Reading an antibody interface with an ArsR family regulator

An arginine on one of the target's helices offers a binder both a positive tip to pair with and a long hydrocarbon stem to lean against. Near it, helical side chains and a short loop make up the rest of the site. The target is an ArsR family transcriptional regulator from Arthrobacter, possibly a single domain of it, and the binder is an antibody Fv. Every structure, gain and loss described here is a computational estimate rather than a measurement.

Target: MVVDQLREPLSDEELDRLFQAFADPTRRDIVRRVTVGEYSVSGLAALYAMSFAAVQKHVAVLERASLVSKEKRGREQIVRANHDGLQKVRRLLDEYEVIWRQRTERIADLLAETAAPPRGSMQPGTTNQHGRRQQHTNQQAGEQQN

Starting antibody: VH: QVQLQQSGPGLVKPSGTLSLTCAVSGASIGGFYLWSWVRQSPGRGLEWIGGIIFYDYTEYSPSLKSRVTMSVDQPKNQFSLHLTSVTAADTAVYYCARLGQGRSYWGQGTLVTVSS VL: DIQLTQSPSSLSVSVGDRVTITCRASQAIDKNLAWYQQKPGKAPKLLLYAASNLASGVPSRFSGSGSGTDFTLTISSLQPEDFATYYCQHNGLQMFFGGGTKVEIK

Backbone model:
């Protein structure tokens, strides 16, 4: 399990392309399907009751985000999962999970400190908690899952 | 090499909950792969129970949907099956598997018997 | 919801015979069909995926064809190790197995 841990962090441009790609339910469904099987662009068009051109636009957005690739097989174009790009999505989600865990642990630590008996020097920093800021950050991170 | 190792009790009482866990080695469960449970009872063949793509998608067999849940424990690299309100009809060999994309990896199978 | 109907449900055959098994889907599934072999007490083994692609390590006597609703698995010359049960399987967002075809020695 060594290889996956050597991947570089995503640039801001890569992150923007990923969020753009996942902001559409059809594109999310395409990614799920190509994770399991191989689909032609015409097969996807039939599935979604869309024109070939409309599906090509979705696939282009996904391909730009490095989530899928196309291969020509005879007269058909086959859409496949790009596992390297999908591993980057997994790492992004893992990083957000770590951030939320660390925040939850910090809040729990602060609550335990404020529950201790009053002893002047032990709690001045922990009783000045401005908790509103942390709540706004939590809600934004949770809305990326869809 | 991807390997799947199953654990969980082989005997469950009627109306109870069947619970099985699959530990994955040689790959991270957090990737975009379909992690499935499949069962096989005598004379009925193979039946897909459900599958999960971590972070994104969970789908269950329509015939079992009301009684089944699946979950992932990413730190332990494991996924689990829970089937509630079991009857003798749920007696089967249960397999975990990673299916699709021209490859399949299967656990060793667990015979689960539903009996009082 | 997709149903896969395999036929026949069983075959009695001899070594060297050509074996043909069919699978019909209740609606079009493009080429998203796989074939598995299973021997008693063992997990299924993938033979073919995307209707006609051989999985790694599978002998060339196995072949598959079909698209849409009608699919065929062919064993060109049956070997002793090929006596087993064969299943077709659709790889959609929900997955479905056929009922199986038991290939037995005559």
């Amino acid at each position: 399990m060594v290889v996956d841990q050597l991947r570089e962090p995503l640039s801001d441009e890569e992150l923007d392309r990923l969020f753009q790609a996942f902001a559409d339910p059809t594109r999310r469904d395409i990614v799920r399907r190509v994770t399991v099987g191989e689909y032609s662009v015409s097969g996807l068009a039939a599935l979604y009751a869309m024109s070939f051109a409309a599906v090509q636009k979705h696939v282009a957005v996904l391909e730009r985000a490095s989530l899928v690739s196309k291969e020509k097989r005879g007269r058909e174009q086959i859409v496949r999962a790009n596992h390297d790009g999908l591993q980057k999505v997994r790492r992004l989600l893992d990083e957000y999970e770590v951030i939320w865990r660390q925040r939850t642990e910090r809040i729990a630590d602060l609550l335990a400190e404020t529950a201790a008996p009053p002893r002047g020097s032990m709690q001045p920093g922990t009783t000045n908690q401005h908790g509103r800021r942390q709540q706004h950050t939590n809600q934004q991170a949770g809305e990326q899952q869809n | 090499q991807v390997q799947l190792q199953q654990s969980g009790p082989g005997l469950v009482k009627p109306s109870g909950t069947l619970s099985l866990t699959c530990a994955v080695s040689g790959a991270s469960i957090g990737g975009f792969y379909l992690w499935s449970w499949v069962r096989q009872s005598p004379g009925r063949g193979l039946e897909w129970i459900g599958g999960i793509i971590f972070y994104d998608y969970t789908e269950y067999s329509p015939s079992l949907k009301s009684r089944v849940t699946m979950s992932v424990d990413q730190p332990k690299n494991q996924f689990s099956l829970h089937l509630t309100s079991v009857t003798a009809a749920d007696t089967a060999v249960y397999y975990c598997a990673r299916l699709g994309q021209g490859r399949s990896y299967w656990g060793q199978g667990t015979l689960v018997t539903v009996s009082s | 919801d997709i149903q896969l109907t395999q036929s026949p449900s069983s075959l009695s055959v001899s070594v060297g015979d050509r074996v043909t098994i069919t699978c019909r889907a209740s609606q079009a599934i493009d080429k998203n069909l796989a074939w598995y072999q299973q021997k008693p007490g063992k997990a299924p083994k993938l033979l073919l995926y995307a209707a006609s692609n051989l999985a790694s390590g599978v002998p060339s006597r196995f072949s598959g064809s079909g698209s849409g609703t009608d699919f065929t698995l062919t064993i060109s010359s049956l070997q002793p190790e090929d006596f087993a049960t064969y299943y077709c399987q659709h790889n959609g967002l929900q997955m479905f197995f056929g009922g199986g075809t038991k290939v037995e020695i005559k």

Residues are numbered sequentially along each chain, not by an antibody scheme. The arginine is target Arg32, and heavy-chain Ile53 and Tyr57 rest against it, as does light-chain Leu93. Each mutant is built on the current lead, initially the starting antibody, and compared with it.

What follows from heavy-chain F32G in CDR-H1 together with light-chain G92W in CDR-L3?

Prediction: The mutant ranks lower. Heavy-chain Phe32 lies against target Leu86 and Val89, while light-chain Gly92 only grazes target Val36 and Tyr39. The mutant has no reliable placement, so its new contacts are unknown. Losing a hydrophobic ring or adding a bulky one could each be responsible.

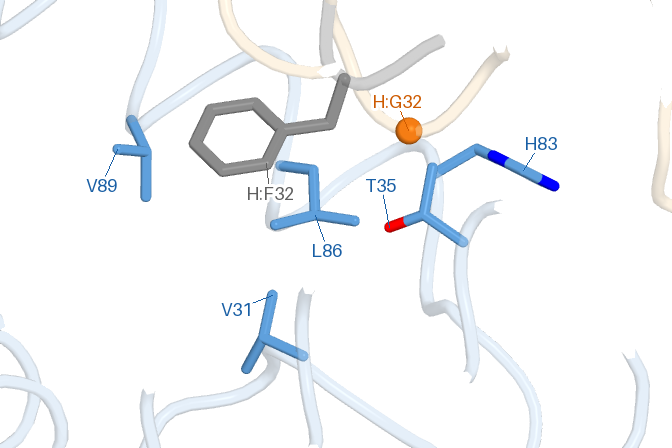
Heavy-chain F32G with target His83, Leu86 and Val89, showing the old side chain in gray, the new one in orange and target residues in blue. Here and below, any dashes link polar atoms that lie close in one sampled model; the text follows the consensus of the predictions, so the two can differ.

How does light-chain D30T in CDR-L1 fare?

Prediction: Computed binding goes down sharply. The aspartate only brushes target Ser40 and Gly43, and the threonine mutant cannot be positioned with confidence. Such light contact does not explain the drop, although the negative charge may matter.

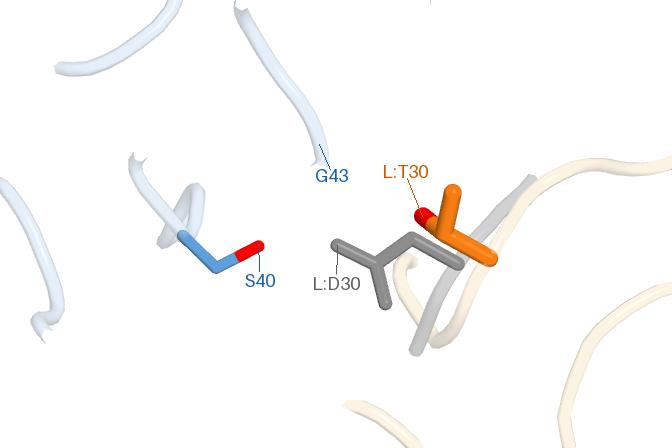
Light-chain D30T, overlaid on the earlier pose, with target Ser40 and Gly43.

What about heavy-chain Y33G and D56P, combined with light-chain G92N and L93I?

Prediction: This mutant comes out far behind. In the lead, heavy-chain Tyr33 leans on target His83, and light-chain Leu93 on target Arg32 and Arg33. Light-chain Gly92 hardly reaches the target, and heavy-chain Asp56 has no steady partner there. Lost packing or altered loop shapes could be the cause, but the mutant's pose is uncertain and no swap can be singled out.

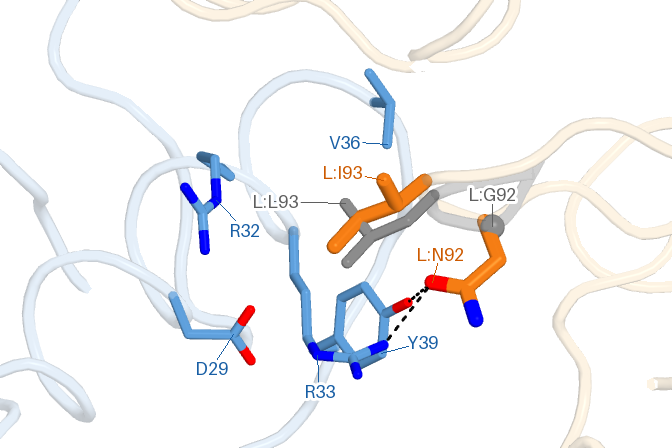
Light-chain L93I and G92N with target Arg32, Arg33, Val36 and Tyr39.

Where do heavy-chain S28V and light-chain L93Q leave the design?

Prediction: It is much less likely to bind, by the model, and finds no dependable pose. Valine lacks the hydroxyl with which heavy-chain Ser28 hydrogen-bonds to target Arg90. Glutamine puts a polar amide where leucine covered target Arg32 and Arg33. Either change could hurt.

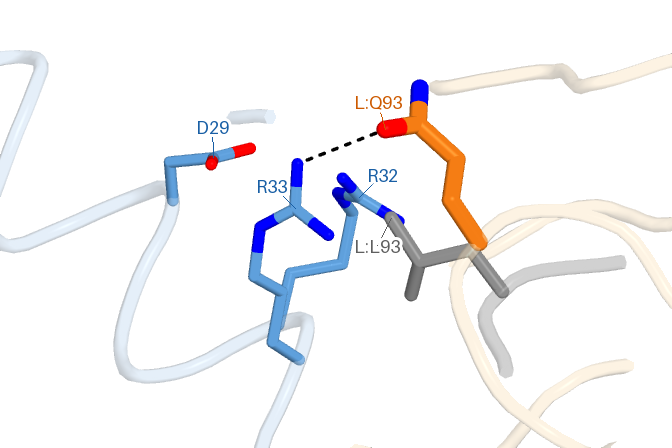
Light-chain L93Q with target Asp29, Arg32 and Arg33.

What happens with heavy-chain Q101N in CDR-H3 and light-chain N91S in CDR-L3?

Prediction: The pair is inferior by the score. Heavy-chain Gln101 rests on target Thr35, hydrogen-bonds to its backbone and makes a backbone-to-backbone bond with target Val36. Light-chain Asn91 skims target Val36 and Tyr39. Both swaps shorten a polar side chain and may cost reach, but there is no trustworthy structure to check.

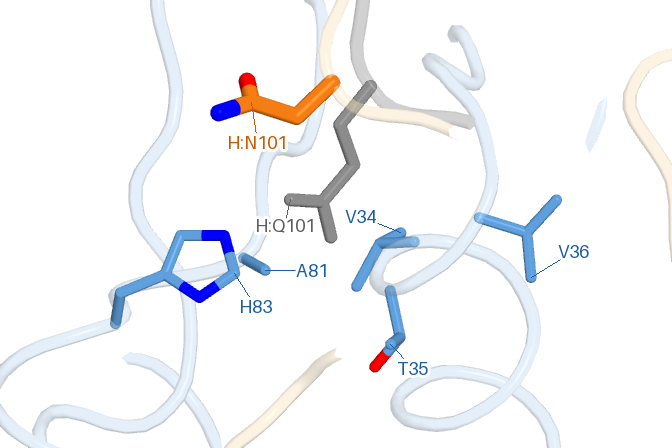
Heavy-chain Q101N, overlaid on the earlier pose, with target Val34, Thr35 and Val36.

How do light-chain N91L and L93P perform together?

Prediction: They rank far lower, with the placement unresolved. Leucine replaces an asparagine at the fringe of the interface, while proline replaces the leucine lying on target Arg32 and Arg33. Proline has less reach and restricts the backbone, so it might distort CDR-L3, though its share of the loss is unknown.

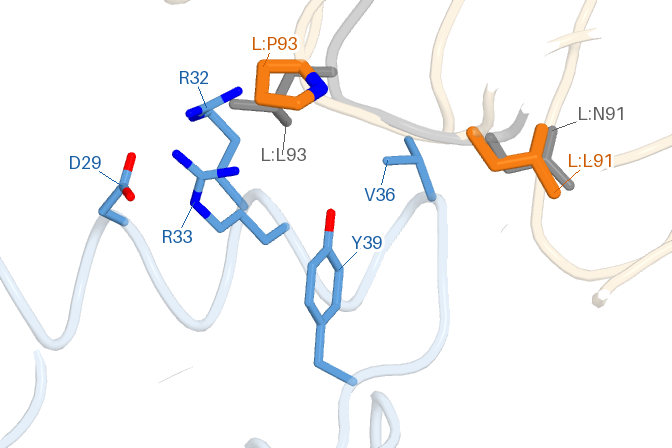
Light-chain L93P and N91L with target Arg32, Arg33, Val36 and Tyr39.

What comes of heavy-chain Y55G and Y57H in CDR-H2, plus light-chain N91R and L93F?

Prediction: Computed binding falls steeply, and no clear pose emerges. Heavy-chain Tyr55 only grazes target Arg90, Leu93 and Asp94, but heavy-chain Tyr57 and light-chain Leu93 both sit against target Arg32. Reshaping that cover while adding a positive charge to CDR-L3 may suit the arginine-rich helix poorly.

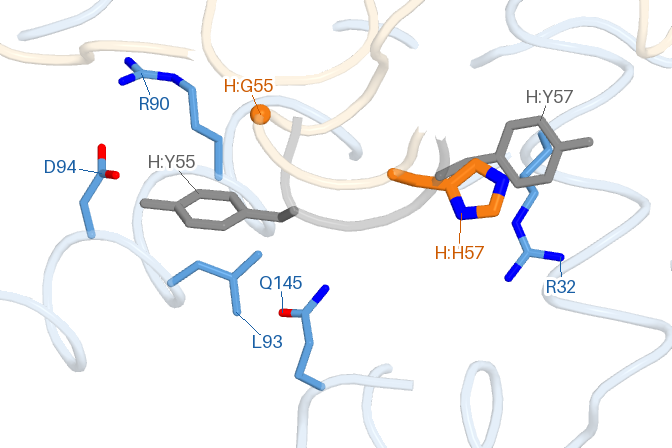
Heavy-chain Y55G and Y57H, overlaid on the earlier pose, with target Arg32, Arg90, Leu93 and Asp94.

What does heavy-chain G100V do in CDR-H3?

Prediction: The mutant is far inferior by the score and has no convincing placement. The glycine makes only glancing contact with target Val36, which does not explain the result. Valine allows fewer backbone shapes, which may matter with this particular set of neighbors.

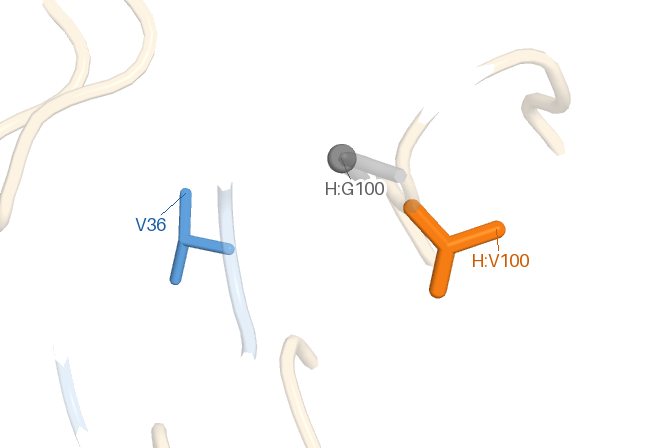
Heavy-chain G100V, overlaid on the earlier pose, with target Val36.

And light-chain N32Y in CDR-L1?

Prediction: It comes out a long way behind. The asparagine hydrogen-bonds to the backbone of target Glu38, in the short loop. The mutant's pose is in doubt, but a large tyrosine ring probably cannot reproduce the bond made by a compact amide.

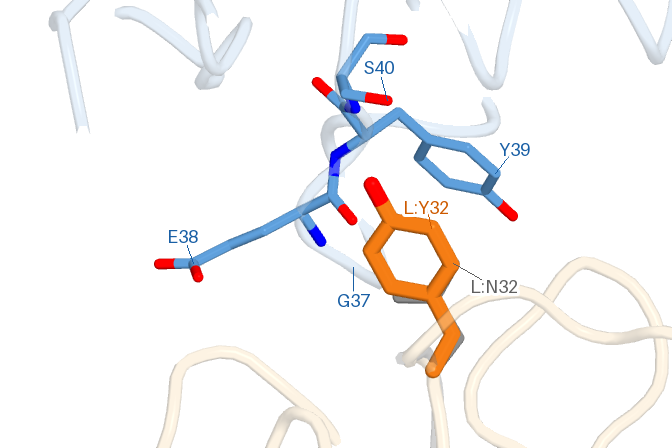
Light-chain N32Y, overlaid on the earlier pose, with the target loop from Gly37 to Ser40.

What is the effect of heavy-chain G30S in CDR-H1?

Prediction: Computed binding goes up greatly. Glycine scarcely meets target Arg90, whereas serine settles against it and hydrogen-bonds to target Asp94. A small hydroxyl side chain seems well matched to this charged helix face, giving the carboxylate a partner with little added bulk. This mutant becomes the current lead.

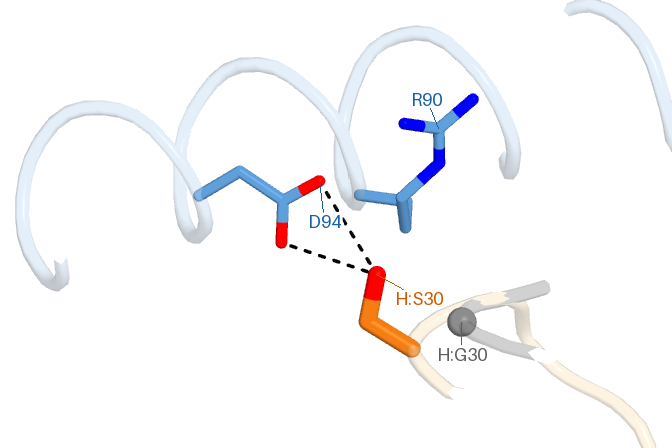
Heavy-chain G30S with target Arg90 and Asp94.

How does heavy-chain Y55F in CDR-H2 compare?

Prediction: It ranks much lower. In the current lead, the tyrosine lies against target Leu93 and Asp94, hydrogen-bonding to the backbone of both and to the Asp94 side chain. Phenylalanine keeps only the packing on target Leu93. The pose shifts, and heavy-chain Ser30 loses its bond to Asp94 too. Since the swap removes only a hydroxyl, that group appears to help anchor this side of the interface.

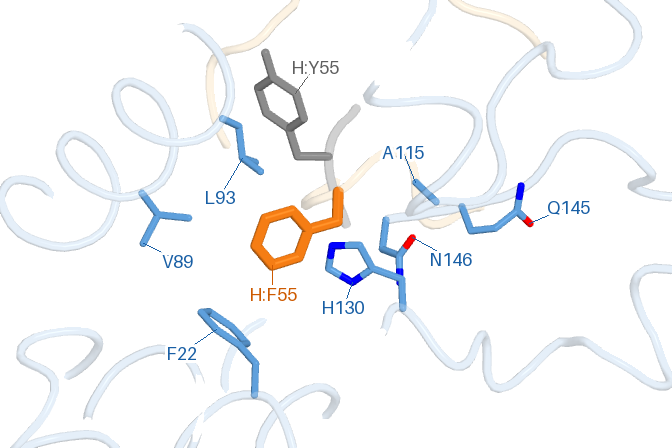
Heavy-chain Y55F, with the old binder overlaid on the new pose, and target residues including Val89 and Leu93.

What results from heavy-chain Q101S with light-chain D30E?

Prediction: The mutant comes out ahead. Serine keeps the backbone-to-backbone bond with target Val36, but gives up the packing on target Thr35 and Val36 and a bond that glutamine makes in the lead to the target Val34 backbone. Glutamate, like aspartate, hydrogen-bonds to the side chain and backbone of target Ser40, but is no longer close to the like charge of target Glu76. The pose moves, bringing heavy-chain Asp56 against target Arg32. Reduced repulsion and this new contact may explain the gain, though neither swap can claim it alone. Both pass into the current lead.

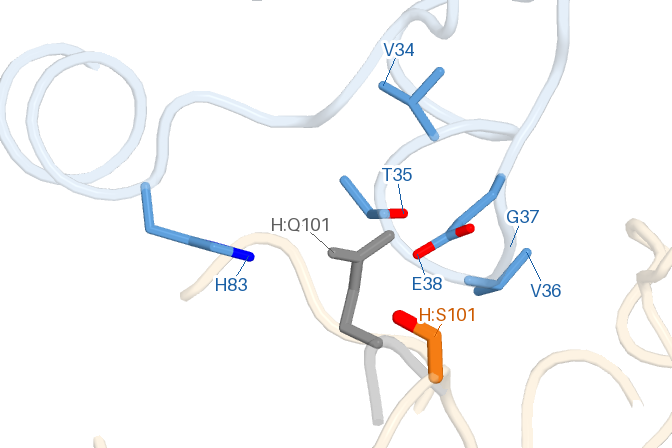
Heavy-chain Q101S with target Val34, Thr35, Val36 and Gly37.

What does light-chain L93Q do by itself?

Prediction: The design is far less likely to bind, by the model, and cannot be placed reliably. Here the loss belongs to a single swap. The leucine probably fits the stems of target Arg32 and Arg33 in a way that a polar amide does not. The earlier mutants with isoleucine, proline or phenylalanine here are consistent with a need for leucine's shape, although each carried other swaps.

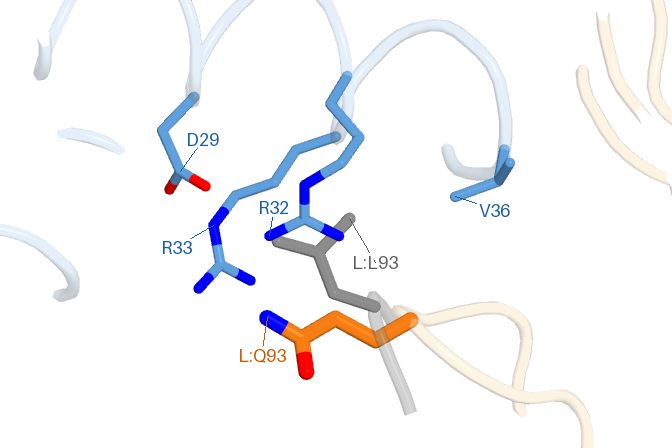
Light-chain L93Q with target Asp29, Arg32, Arg33 and Val36.

How do heavy-chain G26A, G100V and S101N fare alongside light-chain A55Q?

Prediction: The combination is superior by the score and becomes the current lead. Heavy-chain position 26 and light-chain position 55 have no steady target contact before or after. Heavy-chain Val100 brushes target Thr35 as well as Val36. As the pose shifts, heavy-chain Asn101 pairs its backbone with target Thr35, and heavy-chain Gly102 takes over the backbone bond to target Val36. Light-chain Asn91 now rests on Val36, while light-chain Met95 leaves it. Both Val100 and Asn101 appeared in lower-ranked mutants earlier, so their effect seems to depend on context, and no single swap earns the credit.

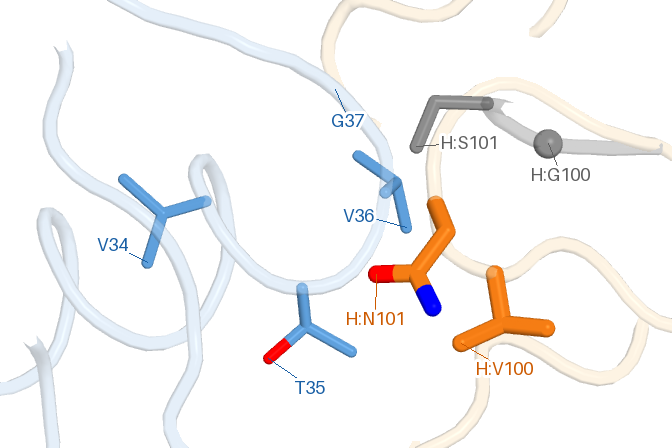
Heavy-chain S101N and G100V with target Val34, Thr35, Val36 and Gly37.

This lead is the best design overall, ranking far above the start with a confidently predicted interface. It carries heavy-chain G26A, G30S, G100V and Q101N, and light-chain D30E and A55Q.

Final antibody: VH: QVQLQQSGPGLVKPSGTLSLTCAVSAASISGFYLWSWVRQSPGRGLEWIGGIIFYDYTEYSPSLKSRVTMSVDQPKNQFSLHLTSVTAADTAVYYCARLVNGRSYWGQGTLVTVSS VL: DIQLTQSPSSLSVSVGDRVTITCRASQAIEKNLAWYQQKPGKAPKLLLYAASNLQSGVPSRFSGSGSGTDFTLTISSLQPEDFATYYCQHNGLQMFFGGGTKVEIK

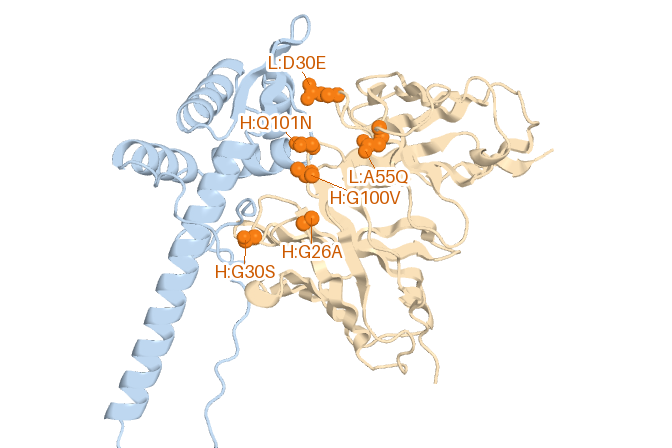
The whole final complex, with the target in pale blue, the binder in pale orange and side chains that differ from the start as orange spheres.

What does this target want from a binder? On the helix bearing target Leu93 and Asp94, the predictions most clearly favor hydroxyl groups: a small serine at heavy-chain position 30 and a tyrosine at 55. Heavy-chain Gln74 also bonds to Asp94, while heavy-chain Phe32 covers hydrophobic target Leu86 and Val89. Around target Arg32, they favor leucine at light-chain position 93, accompanied in the final model by packing from heavy-chain Ile53 and Tyr57 and a salt bridge from heavy-chain Asp56.

At target Thr35 and Val36, backbone pairing with CDR-H3 persists through different side chains at heavy-chain position 101, so that loop is best judged as a whole. For the target loop, the predictions favor asparagine at light-chain position 32 to meet Glu38, and an acidic residue at light-chain position 30 to meet Ser40. They weigh against removing the hydroxyl of heavy-chain Tyr55, and against glutamine at light-chain position 93, tyrosine at light-chain position 32 or threonine at light-chain position 30.